The starting design is a 117-residue nanobody set against a bacterial O-acetyl-ADP-ribose deacetylase. Nothing here has been assayed: every structure and every effect on binding is a model's prediction.

Target: MSTPLLTVEAGGAHIDLLIGDITTLDVDAIVNAANRTLLGGGGVDGAIHRAAGPELKMECETLGGCEPGDAKITSGYRLKAGHVIHAVGPIWRGARVDDTERPKEELLLASCYRVSLMLAAQNGLTSIAFPAISTGAYAFPPQRAARIACGTVVSELSAKPLGLTRVVLCCFTAQSAQCHVEALAEMGLA

Starting nanobody: QLQLVESGGGLVQAGGSMRLSCAASGSISNDVMGWHRQAPGKQRELVAAIIGGVTNYDDSVKGRFTISRDNTKNTVYLQMNSLKVEDTAVYYCARILADVPGDWHYWGQGTQVTVSS

Modelled complex:
């Protein structure tokens, strides 16, 4: 059982930072770093599909895919988590020349966290765990991604009651965990 | 093989203080370092962790214990103040390697802390 390395509070919920295997967590929903097909892949996506069993893919086949920045919810099947929220993160393409506005990828990543929290709330769930979305093959810079993840989760929990009492930021490595710790510290929460 | 060696444990009267040290082989500057304890008949529990410049503590020790590290000496410390009988346990130093998946990859052999009333 992974013990949180750090717990902070926002909007009446605990935000737990831990290093571990998201497929083992006892939460109402885990978020999958999915691709647009929703039909599995490598990394955490592959691990979730393997741990949930083949019925997960069969349900995902009925969903018709999902666009970047959006998410869809399914049963968790063989997982401890009762649900999987399949969020499709952006592929990082970098800041554009002469663009002073926030990169589109950052807006899409924030949307993944926001939509996932909304889906959990709409389904009456009280706990959710996030992986580090888009920081693997999609190449989102880990520090930027952690700031967006922490910023979006804190902002959404603080803005209105969602019924969530626990949000887990589940990191695969200590390097990823440090990025999230630094993001929380910049916000005055750690 | 990476090693962690705890020292500084022993017998102390309730209300007293004690400082544990953990000498690590190899650099710890990018690692997560932590102290765990295991009281008789209980499961091992995380007491304190240090991640970069941020520290976190179990509620039962918050305000009484302080984790710190000296990266130039590859040493982690646990300063324990206002000790209580319920703090009696074997204390273990542990590390999570920065670039290796998973948590708590290496553990020390432990040091006994006994708090008498």
């Amino acid at each position: 059982m992974s013990t949180p390395l750090l717990t902070v509070e926002a909007g009446g919920a605990h935000i737990d930072l831990l290093i571990g295997d998201i497929t083992t967590l006892d939460v109402d929903a885990i978020v999958n770093a999915a691709n647009r097909t929703l039909l599995g892949g490598g990394g955490v996506d592959g691990a979730i599909h393997r741990a949930a069993g083949p019925e997960l893919k069969m349900e995902c086949e009925t969903l018709g895919g999902c666009e970047p920045g959006d998410a869809k919810i399914t049963s968790g099947y063989r997982l401890k988590a009762g649900h999987v929220i399949h969020a499709v993160g952006p592929i990082w393409r970098g800041a554009r020349v002469d663009d002073t506005e926030r990169p589109k990828e950052e807006l899409l990543l924030a949307s993944c966290y926001r939509v996932s929290l909304m889906l959990a709330a709409q389904n009456g769930l009280t706990s959710i765990a996030f992986p580090a979305i888009s920081t693997g093959a999609y190449a989102f810079p880990p520090q930027r991604a952690a700031r967006i993840a922490c910023g979006t989760v804190v902002s959404e929990l603080s803005a209105k009651p969602l019924g969530l009492t626990r949000v887990v930021l589940c990191c695969f490595t200590a390097q990823s965990a440090q990025c999230h710790v630094e993001a929380l510290a910049e916000m005055g929460l750690a | 093989q990476l090693q962690l060696v705890e020292s500084g444990g022993g017998l102390v009267q309730a209300g007293g203080s004690m400082r544990l040290s953990c000498a690590a082989s190899g650099s710890i500057s990018n690692d997560v370092m932590g102290w765990h304890r295991q009281a008789p008949g209980k499961q091992r529990e995380l007491v304190a962790a240090i991640i970069g410049g941020v520290t976190n503590y179990d509620d039962s020790v918050k305000g009484r214990f302080t984790i710190s590290r000296d990266n130039t000496k590859n040493t982690v410390y646990l300063q324990m103040n206002s000790l209580k009988v319920e703090d009696t346990a074997v204390y273990y130093c542990a590390r999570i390697l920065a670039d290796v998946p998973g948590d708590w990859h290496y553990w020390g052999q432990g040091t006994q802390v006994t708090v008498s009333s």

Residues are numbered sequentially along each chain, not by an antibody scheme. The target's L5, on a strand, is surrounded by the binder's V32, I51, N56, I96 and W104. In CDR2, I51 and V54 lean on a target helix at V181. CDR3 covers the target's I19 and makes backbone hydrogen bonds from A98 to the target's Q175 and from G102 to its F172. This design is the first reference. Each variant is built from the current reference and replaces it only if it fares better.

With G102L, in CDR3, the complex is predicted to be far looser than the reference. The glycine bonds backbone to backbone with the target's F172, whereas the leucine variant cannot be placed reliably. Glycine fits tight spaces and unusual backbone angles, and the loop may need either property to make that bond.

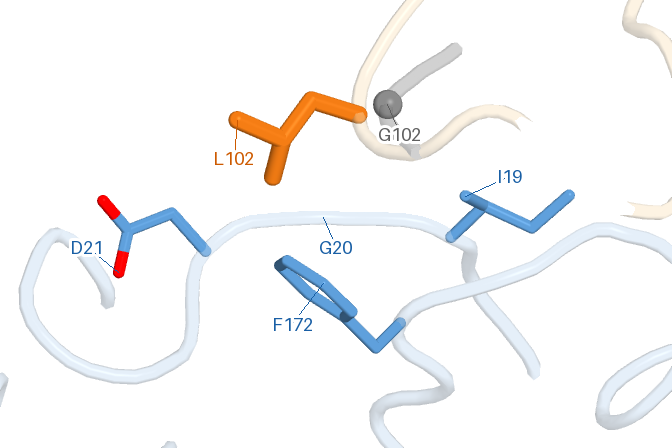
G102L near the target's I19, G20, D21 and F172, with the old side chain gray, the new one orange and target residues blue. Only one of the repeated predictions is pictured each time, with dashes for its possible hydrogen bonds; the text goes by what most predictions agree on, which may be fewer bonds.

The computed verdict on I96L, also in CDR3, is strongly destabilizing for binding. Isoleucine nestles against the target's L5, I19 and A174; with leucine, no convincing arrangement emerges. The two are equal in size and similarly greasy, which suggests that the position of the branch matters here.

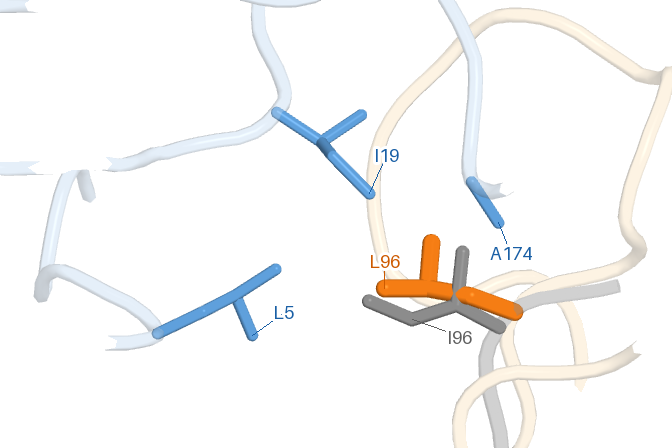
I96L among the target's L5, I19 and A174.

Next is G102Y, and the result is expected to be a far looser binder than the reference. The model no longer settles on a binding mode, so the backbone bond to the target's F172 is in doubt. Tyrosine could in principle pack with a phenylalanine, but it probably runs into the same limits as leucine.

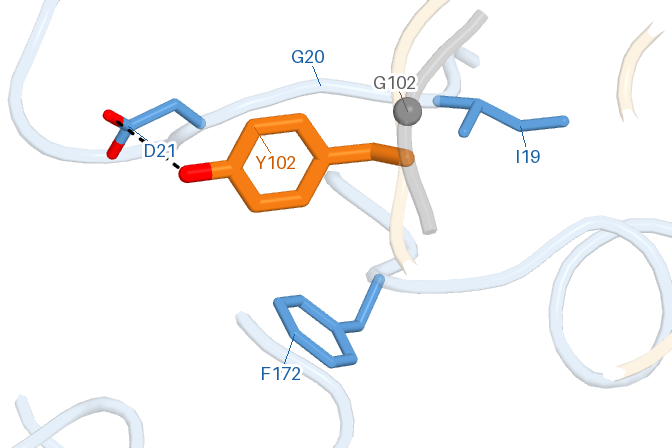
G102Y beside the target's I19, G20, D21 and F172.

Here's what I51F does in CDR2: it lowers predicted affinity. Isoleucine bridges the target's strand and helix, touching L5, Q178 and V181. With phenylalanine the docking becomes uncertain, perhaps because a broad, rigid ring fits that gap poorly.

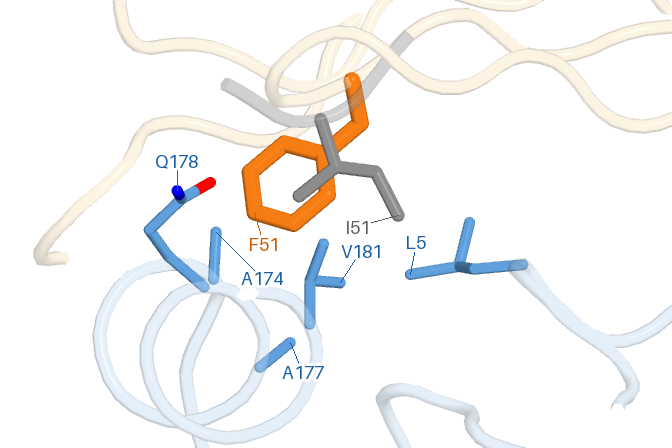
I51F with the target's L5, A174, A177, Q178 and V181.

For W104Y, in CDR3, the computation gives much weaker binding. Tryptophan rests on the target's L5, and the tyrosine variant finds no dependable seat. Staying aromatic is not enough; the smaller, more polar ring may cover less of the leucine or support the loop less well.

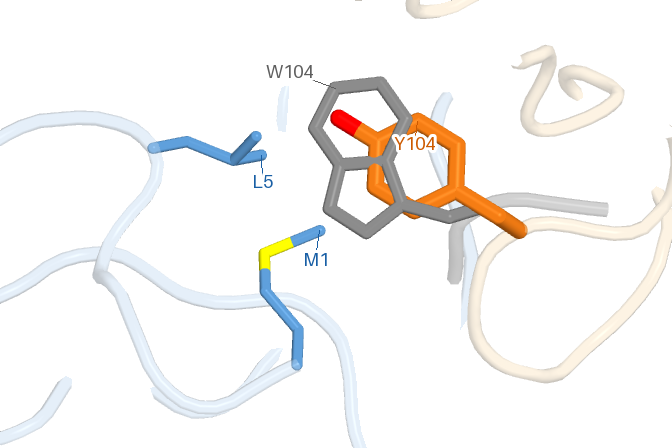
W104Y near the target's M1 and L5.

The complex bearing G102W is predicted to be far looser than the reference. Glycine's backbone pairing with the target's F172 again gives way to an unresolved placement. Leucine, tyrosine and tryptophan are all bulky, so these variants cannot separate a lack of room from a need for glycine's flexibility.

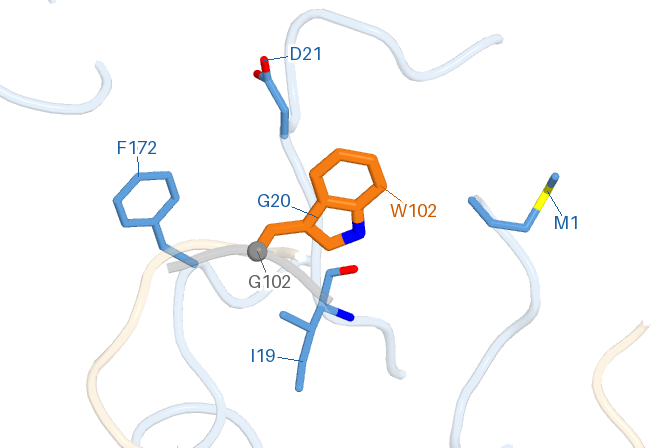
G102W with the target's M1, I19, G20, D21 and F172.

N56D, in CDR2, is modelled as strongly destabilizing for binding. Asparagine hydrogen-bonds to the backbone of the target's L5 and lies against L5 and L6, while the aspartate variant has no trustworthy fit. Aspartate keeps the shape but adds a charge and cannot donate a hydrogen bond, a plausible liability against a backbone flanked by leucines.

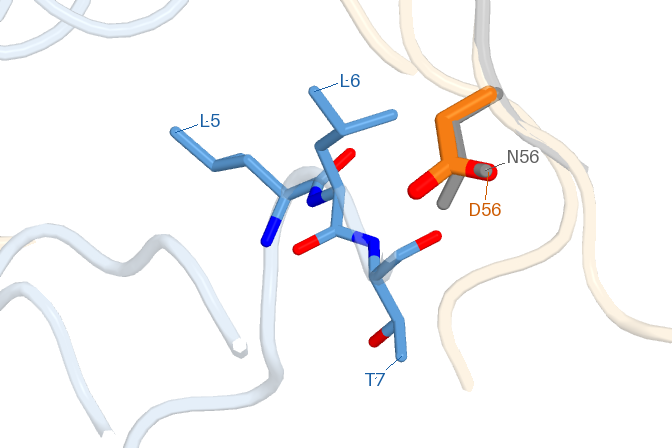
N56D, laid onto the earlier design's pose, beside the target's L5, L6 and T7.

Next is L97D, in CDR3, which gives a looser predicted binder than the reference. Both leucine and aspartate only graze the target's A174, so the contacts do not explain the loss.

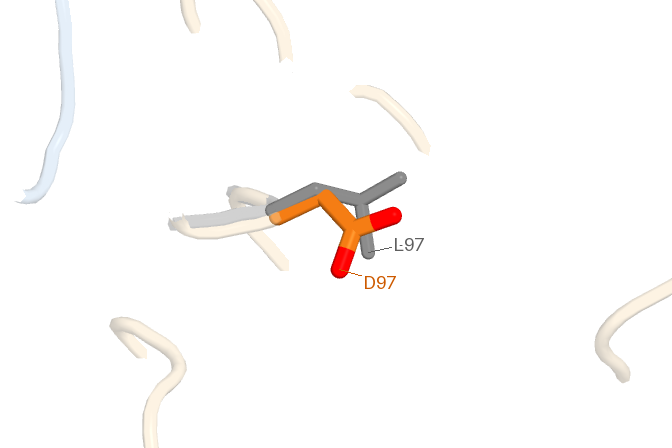
L97D, with no target residue close enough to be drawn.

What D103W does in CDR3 is lower predicted affinity sharply. Aspartate sits against the target's I19, but with tryptophan the binder's position is unclear. A hydrophobic ring might seem a natural partner for isoleucine, yet this one may simply be too large for the site.

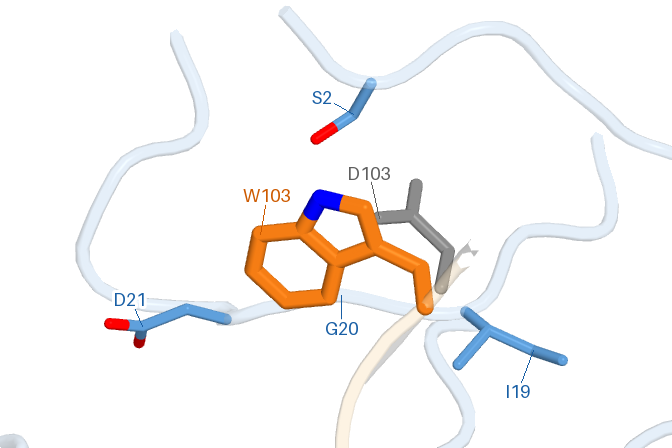
D103W near the target's S2, I19, G20 and D21.

For G52L, in CDR2, the computation gives tighter binding, and this variant becomes the reference. Glycine hardly reaches the target's Q178, whereas leucine lies along the helix against Q178, V181 and E182. The gain plausibly comes from covering that surface, since even glutamine and glutamate have carbon stems for leucine to rest on.

The surrounding contacts adjust too. The binder's N30 gains a backbone hydrogen bond to the target's Q178, and I51 picks up the target's A177. The binder's I51 and I96 both let go of L5, while N56 moves its hydrogen bond along the target's backbone from L5 to P4.

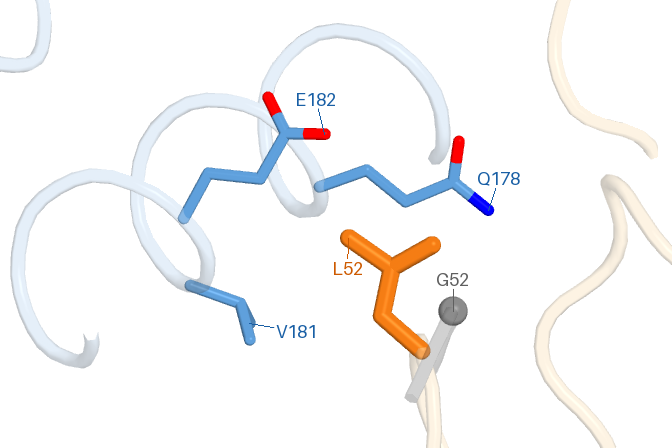
G52L with the target's Q178, V181 and E182.

With G53R, next door in CDR2, the complex is predicted to be looser than the new reference. Neither glycine nor arginine keeps any lasting contact with the target, so the interface offers no explanation. The loop may prefer glycine for its own shape.

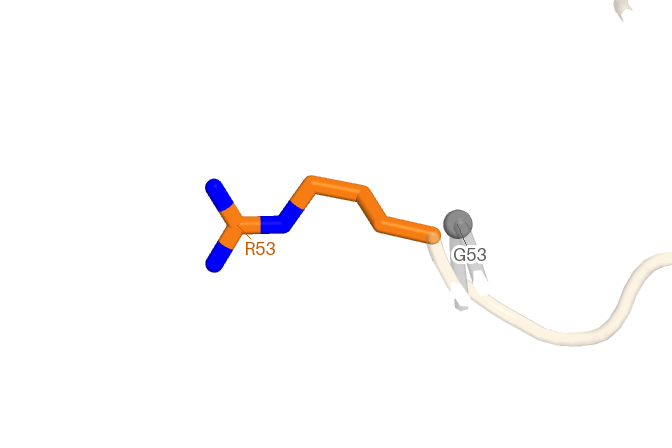
G53R, with no target residue near enough to appear.

The computed verdict on D99T, in CDR3, is stabilizing for binding, and the edit joins G52L in the reference. Aspartate and threonine each just brush the target's T173 and Q175, leaving the gain unexplained by contacts. Removing a charge at the rim of the interface, or changing the loop's preferred shape, could contribute.

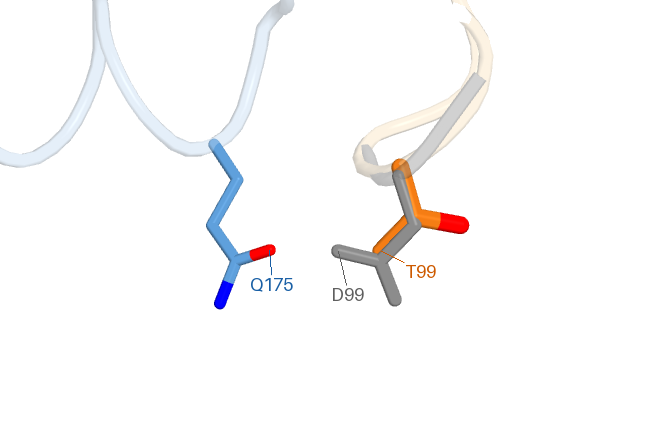
D99T beside the target's Q175.

Next is P101L, in CDR3, and the result is expected to bind more loosely than the reference. Proline and leucine both press against the target's F172. With that contact preserved, the cost may lie in losing proline's ring, which restrains the backbone just before G102.

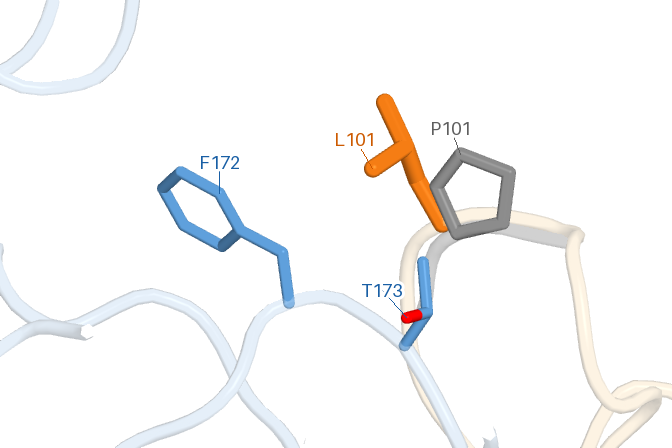
P101L near the target's F172 and T173.

Here's what N56L does in CDR2: it lowers predicted affinity. Asparagine hydrogen-bonds to the backbone of the target's P4 and touches L5 and L6. Leucine loses that bond and touches L5 and V181 instead, and the whole binder shifts. Its I51 and L52 reach the target's A174, and I51 regains L5 but leaves A177. The binder's N30 also loses its bond to Q178, and framework residue L46 parts from the target's T3. Together with N56D, this suggests that the neutral amide holds the binder in register.

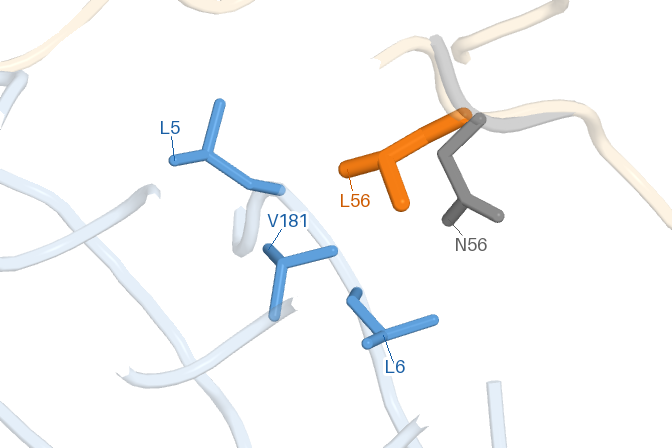
N56L, with the old binder laid onto the new pose, near the target's L5, L6 and V181.

For D103T, in CDR3, computed binding is about unchanged, so the reference keeps its aspartate. Contact with the target's I19 fades to a light touch with threonine. Set beside D103W, this implies that modest size matters more here than negative charge.

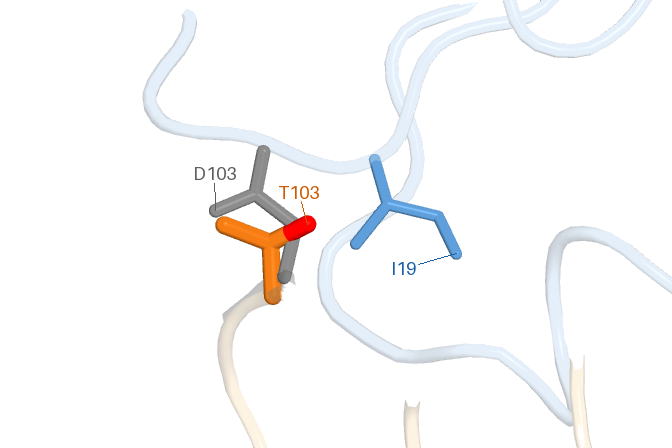
D103T beside the target's I19.

The complex bearing A49V, in CDR2, is predicted to be tighter than the reference, and the edit is kept. Both alanine and valine contact the target's L5, though the binder's W104 loses its own contact with that leucine. Valine gains no new partner, but its extra methyl groups may fill the space beside L5 more snugly.

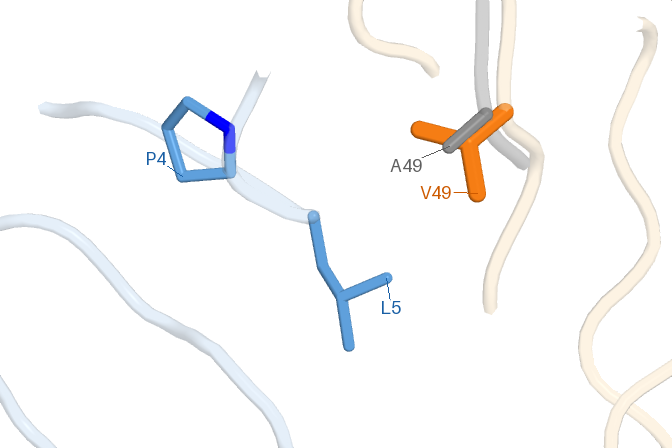
A49V with the target's P4 and L5.

The best design overall carries A49V, G52L and D99T. It is predicted to bind far better than the start, and its interface is modelled with confidence.

Final nanobody: QLQLVESGGGLVQAGGSMRLSCAASGSISNDVMGWHRQAPGKQRELVAVIILGVTNYDDSVKGRFTISRDNTKNTVYLQMNSLKVEDTAVYYCARILATVPGDWHYWGQGTQVTVSS

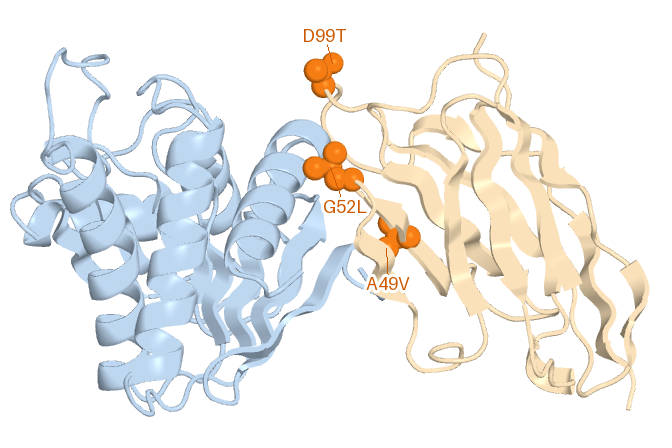
The whole final complex, with the target pale blue, the binder pale orange and the side chains that differ from the start as orange spheres.

Against this target, the predictions favor medium-sized aliphatic side chains in CDR2: V49 against the target's L5, and I51, L52 and V54 along the helix around its V181. In CDR3, isoleucine at 96 suits the target's I19 and A174. Hydrogen bonds frame this packing. They run from the binder's N56 to the backbone of P4, from L46 and D58 to T3, from N30 to Q178, and from the backbones of A98 and G102 to the target's stretch between F172 and Q175. CDR3 fares best with threonine at 99, proline at 101, glycine at 102 and a compact residue at 103.

The predictions disfavor bulk at binder positions 102 and 103, phenylalanine at 51, and trading the amide at 56 for an acid or a hydrocarbon. Even the conservative I96L and W104Y are costly in the starting design, and G53R and L97D warn that a position with little target contact is not necessarily free to change.